Student: A tyrosine flanked by basic residues sits on a strand of our target, an archaeal lipoate--protein ligase, and an antibody Fv is modelled against it.

The target sequence is: MKNIKEVNGYSVGEIKASKYLRVVLRKKDDNVIEDIKIIGDFFAFPESAVDSLEDDLKGKTLEEALNIVEGYDVIFTGITKEDLKNAIKQAFKGGKNL

The starting Fv is: VH: QVQLQESGPGLVKPSETLSLTCAVSGYSISSFYAWGWIRQPPGKGLEWIGSIDYDGDTYYNPSLKSRVTISVDTSKNQFSLKLSSVTAADTAVYYCAGRYLDDFSFSNWGQGTLVTVSS VL: QSVLTQPPSVSAAPGQKVTISCSGSSSDVDLFTLSWYQQLPGTAPKRLIYDIDKRASGIPDRFSGSKSGTSATLGITGLQTGDEADYYCGTLDRTKGTVFGGGTKLEIK

Predicted starting complex, target first:
Amino acid sequence: MKNIKEVNGYSVGEIKASKYLRVVLRKKDDNVIEDIKIIGDFFAFPESAVDSLEDDLKGKTLEEALNIVEGYDVIFTGITKEDLKNAIKQAFKGGKNL
Amino acid sequence: QVQLQESGPGLVKPSETLSLTCAVSGYSISSFYAWGWIRQPPGKGLEWIGSIDYDGDTYYNPSLKSRVTISVDTSKNQFSLKLSSVTAADTAVYYCAGRYLDDFSFSNWGQGTLVTVSS
Amino acid sequence: QSVLTQPPSVSAAPGQKVTISCSGSSSDVDLFTLSWYQQLPGTAPKRLIYDIDKRASGIPDRFSGSKSGTSATLGITGLQTGDEADYYCGTLDRTKGTVFGGGTKLEIK
């Protein structure tokens, strides 16, 4: 079943791993992340890493974003970097096809 | 239709433990993402106490964390709240509520039960 | 203290419209998971809006939600005397868990 989900004009990607993960993002020109939030009940160390990651993903293409996530200096509990990458991909595919 | 009902003593003495149970009907307690407790002192706003998720992990309001225990009994389709060392400041209407997996909101609420902490 | 700020009260006449604001006070507040609840006198809260702008089942379309920056807004049009209630916003905060605004009393005059 197709589940295309939007929140206030943002596309949503969701992954249920050990914990719940939701990515909301808005694309610019169909290819670049204009804004992104990473939401869920997982834990991340260091505490500020998710905020820093969100900032670093702005202005990036999907390929660039996935590479940044893979190499990011963060330790997750409840999700994995692969889960996060898959949620970002889902949000890109669930948005406009531009 | 999911329905929630709080039960427990309406009067608790200072320094004792407040203990409440939420009975869930119309749905398995393990099928929602999480179940929570929210309280409201008379004439005041809502305060989240804590939640327990379908995996049994607990999440507590940091201001209450040292005094709160939330647990689940899947065989009875119930979850519970224990709040230790109560004072008059813990007098409130206590609500149990359910949380959907994909929206992080409290979609279903019990009708609430007043607990008075008094000597 | 409350990390979500709401006006203490708003008032309007029947048939008019009103907006109720909810402002986040820190970067830890996630307004994308923001929900709105109506609490009629003597009753439990009832969810009106989730995910900023999605109406809960059975909620009429005269209730709406939106967000701009760090502020969310509940809009109510065609006000009825039965809308007189307290209204709360709620969302996730990375360090505090679930947080609620202080509540807004809507008076229908």

How do they meet?

Tutor: That tyrosine, Y20, touches H:Y33, H:L101, H:D102 and H:F104. H: and L: mark the heavy and light chains, unprefixed residues are the target's, and numbering is sequential along each chain. CDR-H2 faces K16 and K19, while the light chain stretches from the loop around V7 to the helix bearing D51. All structures and outcomes here are computed predictions, and none is a measurement.

Student: With this design as the template, what does H:L101F/H:F104L/L:R94K do?

Tutor: It is predicted to diminish binding. In the template, H:L101 lies against K16 and Y20, H:F104 against Y20 and G40, and L:R94 pairs with D51 and E54. The variant cannot be placed reliably, so losing the ring at H:104 is only a possible cause.

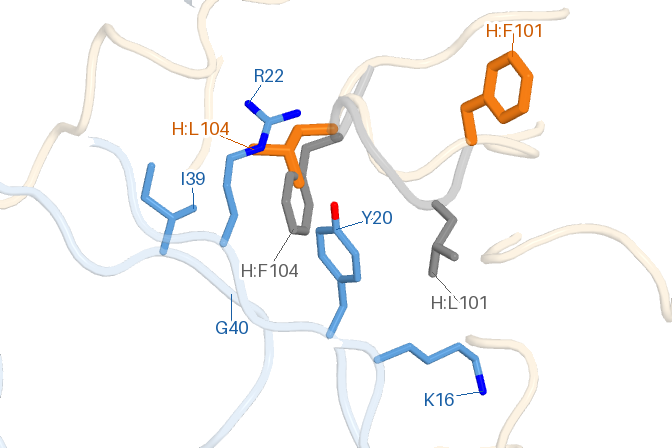
H:F104L and H:L101F are laid onto the template's pose near K16, Y20 and G40, with old side chains gray, new ones orange and target residues blue. Here and below, any dashes link polar atoms that lie close in one sampled model; some don't hold up in repeat predictions, and the text doesn't count them.

Student: What about H:L101F/H:D102G/L:D28K/L:R94K?

Tutor: This variant is predicted to boost binding and becomes the template. In CDR-H3, H:F101 still covers K16 and Y20, and H:G102 keeps the backbone hydrogen bond to R22, though a salt bridge to K5 goes. L:K94 retains both acidic partners. The two replaced aspartates sat near E14 and D51, so relief of charge repulsion may explain the gain.

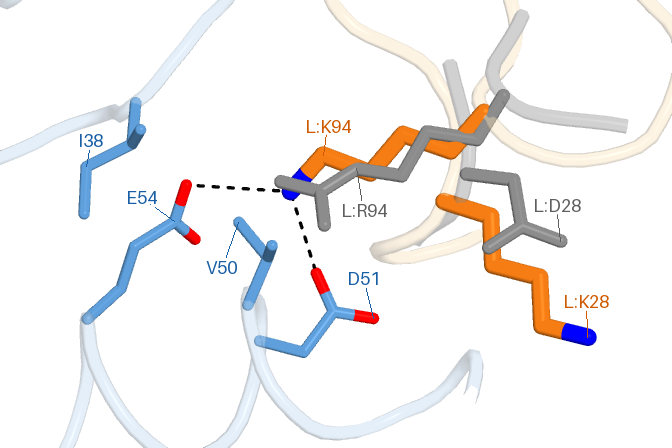
L:R94K and L:D28K are shown with V50, D51 and E54.

Student: How does H:G102D/L:L34V/L:L92K fare?

Tutor: It is predicted to be strongly deleterious, and no dependable pose emerges. In the template, L:L34 has no stable contact and L:L92 only grazes G40. Restoring aspartate at H:102 may revive repulsion from E14 or strain the loop that bonds to R22, but its effect is not isolated.

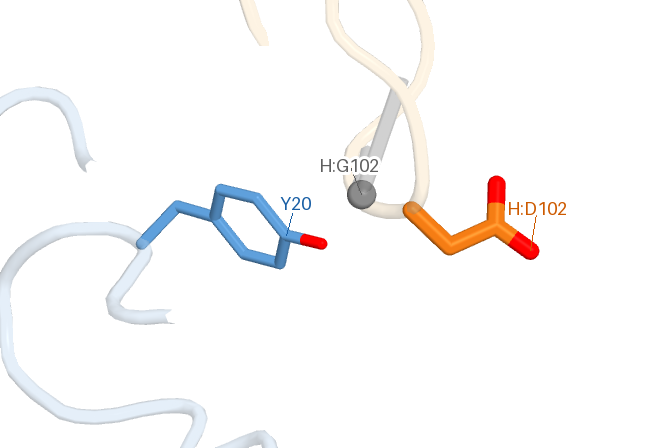
H:G102D is shown beside Y20.

Student: And H:Y59H/L:T33D/L:L92K?

Tutor: The combination is predicted to be beneficial and is carried forward. L:K92, in CDR-L3, gains a salt bridge to D41 and a hydrogen bond to the G40 backbone. H:H59 gives up the tyrosine's contacts with K19 and F43, and L:D33 makes no lasting contact. The lysine, complementing an acidic loop, is the likeliest contributor, although it did not rescue the previous variant.

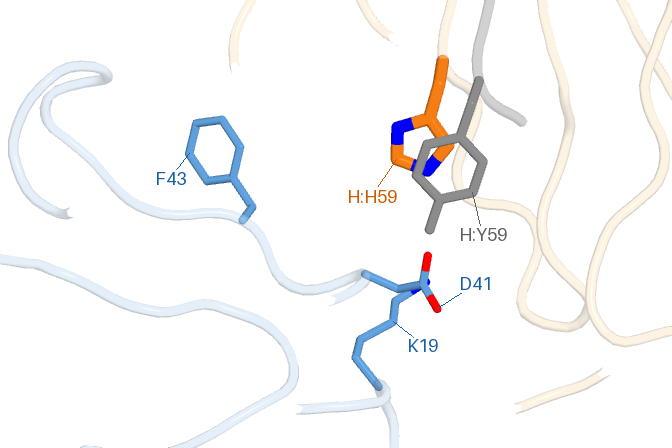
H:Y59H appears with K19, D41 and F43.

Student: What happens with H:F104V/L:D51E/L:K92N?

Tutor: Binding is predicted to diminish sharply. With no trustworthy pose, we can only reason from the template. Valine is probably too small to span Y20, I39 and G40 as H:F104 does, asparagine cannot form a salt bridge with D41, and the longer glutamate may pair differently with R22.

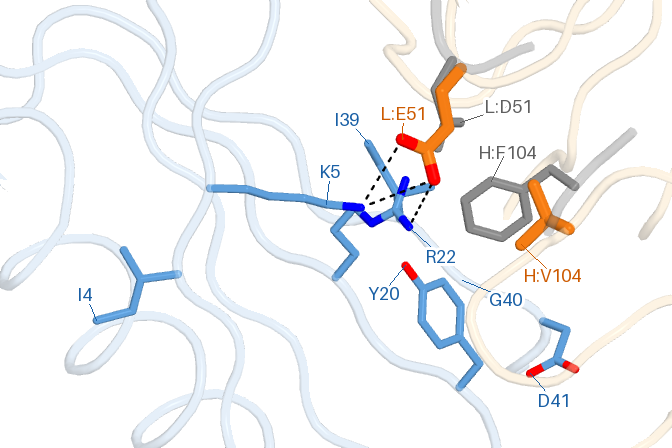
H:F104V and L:D51E are drawn with Y20, R22, I39 and G40.

Student: What does H:R99Y/H:G102S give?

Tutor: The pair is predicted to be highly deleterious. Tyrosine removes the charge with which H:R99 pairs with D41, and serine may restrict a backbone that bonds to R22 when glycine is there. Both are inferences, as the variant's placement is uncertain.

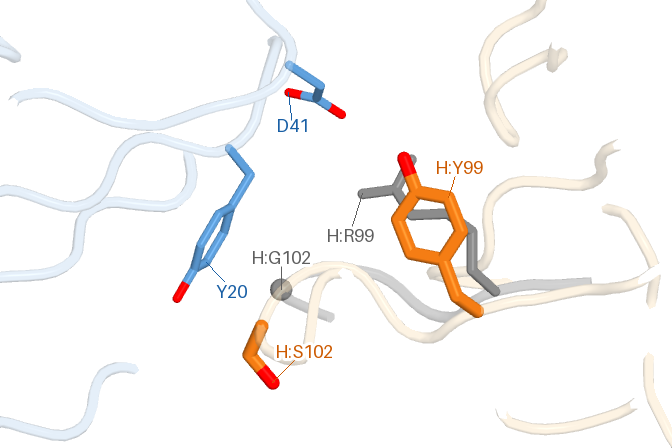
H:G102S and H:R99Y are shown with Y20 and D41.

Student: How about L:G97L/L:T98W, in CDR-L3?

Tutor: These substitutions are predicted to boost binding, and both join the template. Neither position holds a steady contact with the target, before or after. Elsewhere, H:F104 gains packing against R22, and L:D53 and L:K96 bond to the backbones of N8 and G40, respectively, while L:K94 loses E54. The bulkier residues may reshape the loop, but no direct contact explains the result.

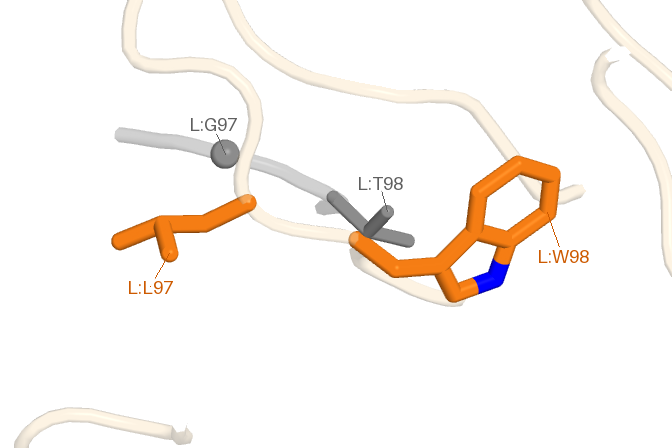
L:G97L and L:T98W are shown with no target residue near enough to draw.

Student: What follows from H:R99Y/H:F101G/L:D51M?

Tutor: They are predicted to diminish binding greatly. The salt bridges from H:R99 to D41 and from L:D51 to R22 both vanish, and glycine merely brushes Y20 where H:F101 covered K16, K19 and Y20. Methionine does rest against I4 and R22, but that apparently cannot repay the combined losses.

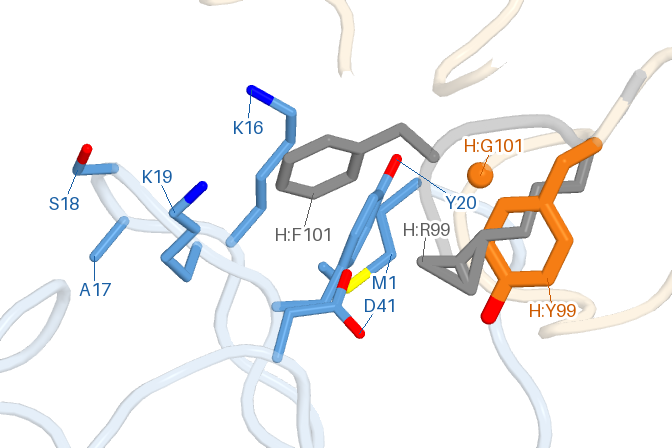
H:F101G and H:R99Y appear with K16, K19, Y20 and D41.

Student: And H:Y54E/L:K54I?

Tutor: That variant is predicted to be severely deleterious and has no reliable pose. In the template, H:Y54 hydrogen-bonds to the S18 backbone and L:K54 to the E6 backbone. Neither new side chain would normally donate a hydrogen bond, so the hold on two separate target loops may be lost.

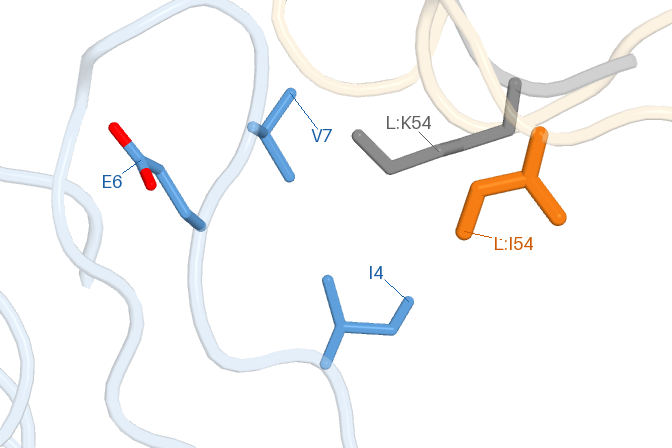
L:K54I is shown with I4, E6 and V7.

Student: What is the outcome for H:F104R/L:D30Y/L:K54R?

Tutor: Binding is predicted to diminish markedly, despite several new contacts. H:R104 pairs with D41, L:Y30 adds I39 and E54, and L:R54 preserves the bond to E6. However, of the phenylalanine's packing against Y20, R22, I39 and G40, arginine keeps only Y20. This suggests that an extra salt bridge is a poor exchange for a well-fitted ring.

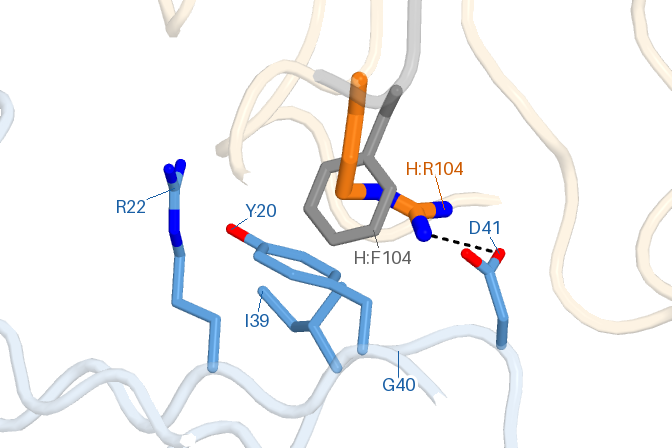
H:F104R is drawn among Y20, R22, I39, G40 and D41.

Student: How does H:F101M/H:F104I/L:D30E compare?

Tutor: It is predicted to be strongly deleterious. H:M101 retains only K16 and H:I104 only Y20, so hydrophobicity alone seems not to replace a broad aromatic face. L:E30 gains a salt bridge to K37 but also approaches D51 and E54, which may repel it.

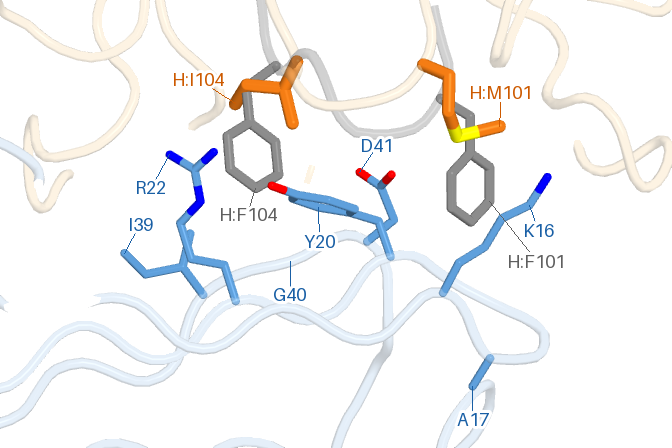
H:F101M and H:F104I are shown with K16, Y20, R22 and I39.

Student: What about H:Y54D/L:K96V?

Tutor: This pair is predicted to diminish binding. Aspartate drops the bond to S18. L:K96 bonded to the G40 backbone and leaned on F43, whereas valine just skims F42. The salt bridge from L:K92 to D41 also disappears, hinting that the CDR-L3 contacts support one another.

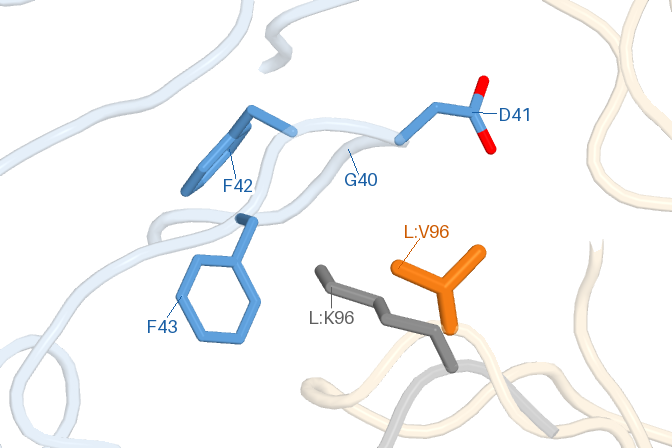
L:K96V appears beside G40, D41, F42 and F43.

Student: And H:G102E/L:K54N/L:K92I?

Tutor: Together they are predicted to be very deleterious, leaving the pose unresolved. Isoleucine cannot reproduce the polar contacts of L:K92 with G40 and D41, asparagine may fall short of E6, and glutamate adds bulk and charge where H:G102 meets R22. Any of these could contribute.

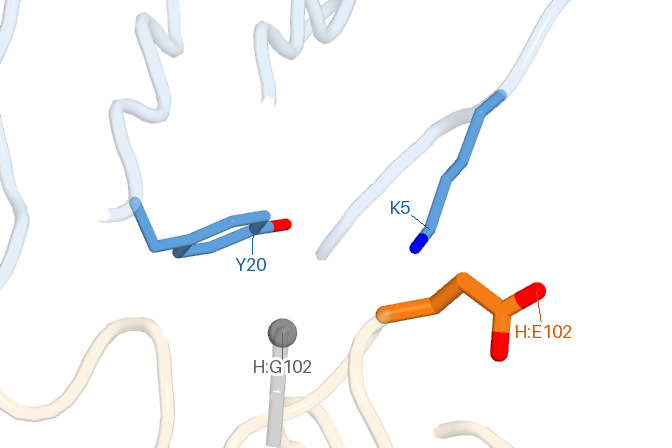
H:G102E is shown with K5 and Y20.

Student: What does H:Y54F/L:Y50Q do?

Tutor: It is predicted to be deleterious. Without the hydroxyl, H:F54 hardly reaches S18, and the hydrogen bond is gone. H:F101 also loses K19. The framework position L:50 has no persistent target contact with either side chain, though an indirect effect remains possible.

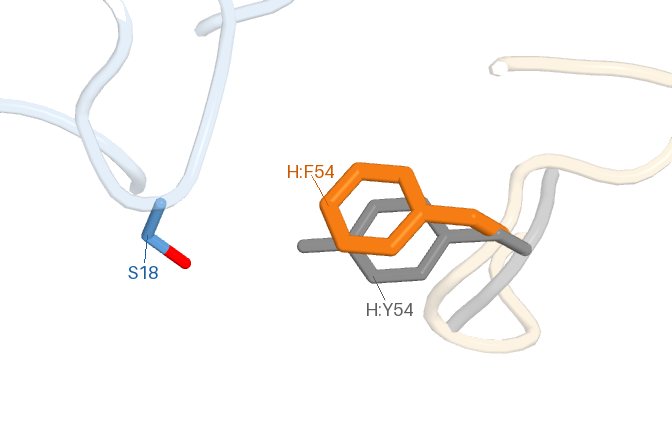
H:Y54F is drawn next to S18.

Student: How does H:R99K/L:F32Y/L:D51S/L:K92E turn out?

Tutor: It is predicted to diminish binding steeply. No pose is convincing, but on the template's geometry L:E92 would face the like charge of D41, and L:S51 would forfeit the salt bridge to R22. The milder substitutions could matter too, since H:R99 pairs with D41 and L:F32 nestles against Y10, V24 and K37.

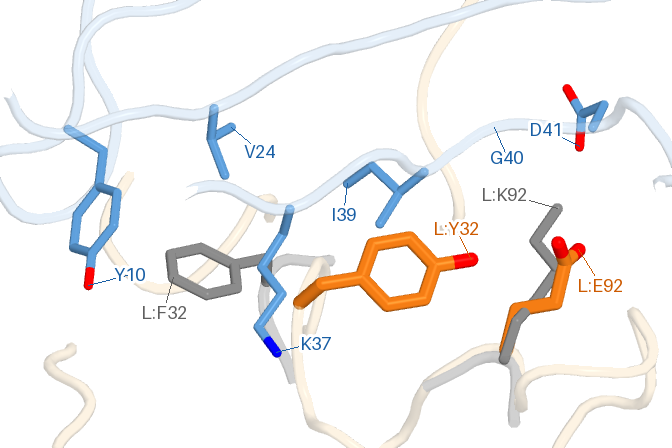
L:F32Y and L:K92E are laid onto the template's pose near Y10, V24, K37, G40 and D41.

Student: Which design is best overall?

Tutor: The one combining H:Y59H/H:L101F/H:D102G with L:D28K/L:T33D/L:L92K/L:R94K/L:G97L/L:T98W. These substitutions are predicted to boost binding greatly over the start, and the interface is modelled with confidence, with H:H59 now resting on F43.

Its sequence is: VH: QVQLQESGPGLVKPSETLSLTCAVSGYSISSFYAWGWIRQPPGKGLEWIGSIDYDGDTHYNPSLKSRVTISVDTSKNQFSLKLSSVTAADTAVYYCAGRYFGDFSFSNWGQGTLVTVSS VL: QSVLTQPPSVSAAPGQKVTISCSGSSSKVDLFDLSWYQQLPGTAPKRLIYDIDKRASGIPDRFSGSKSGTSATLGITGLQTGDEADYYCGTKDKTKLWVFGGGTKLEIK

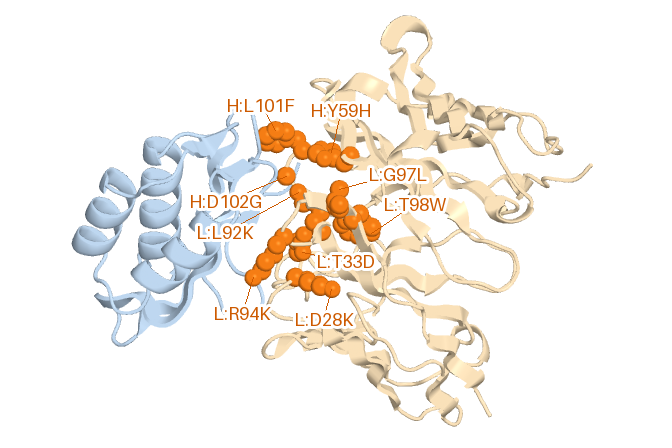
The whole final complex shows the target in pale blue and the binder in pale orange, with side chains that differ from the start as orange spheres.

Student: So what does this target want from a binder?

Tutor: The predictions favor aromatic packing around Y20, surrounded by matched charges, though every variant combines substitutions, so individual preferences are inferred. At the centre, they favor phenylalanines at H:101 and H:104, with glycine at H:102 offering its backbone to R22. Around these, they favor positive side chains at H:99 and L:92 for D41 and at L:94 for D51, and aspartates at L:51 for R22 and in CDR-H2 for K19. H:Y54, L:K54 and L:K96 supply hydrogen bonds to the target's backbone, and L:F32 covers Y10 and V24.

They disfavor trading the central rings for smaller or more flexible side chains, adding a side chain at H:102, removing those hydrogen-bonding groups, neutralizing the partners of R22 and D41, and pointing acids at the target's own acidic residues.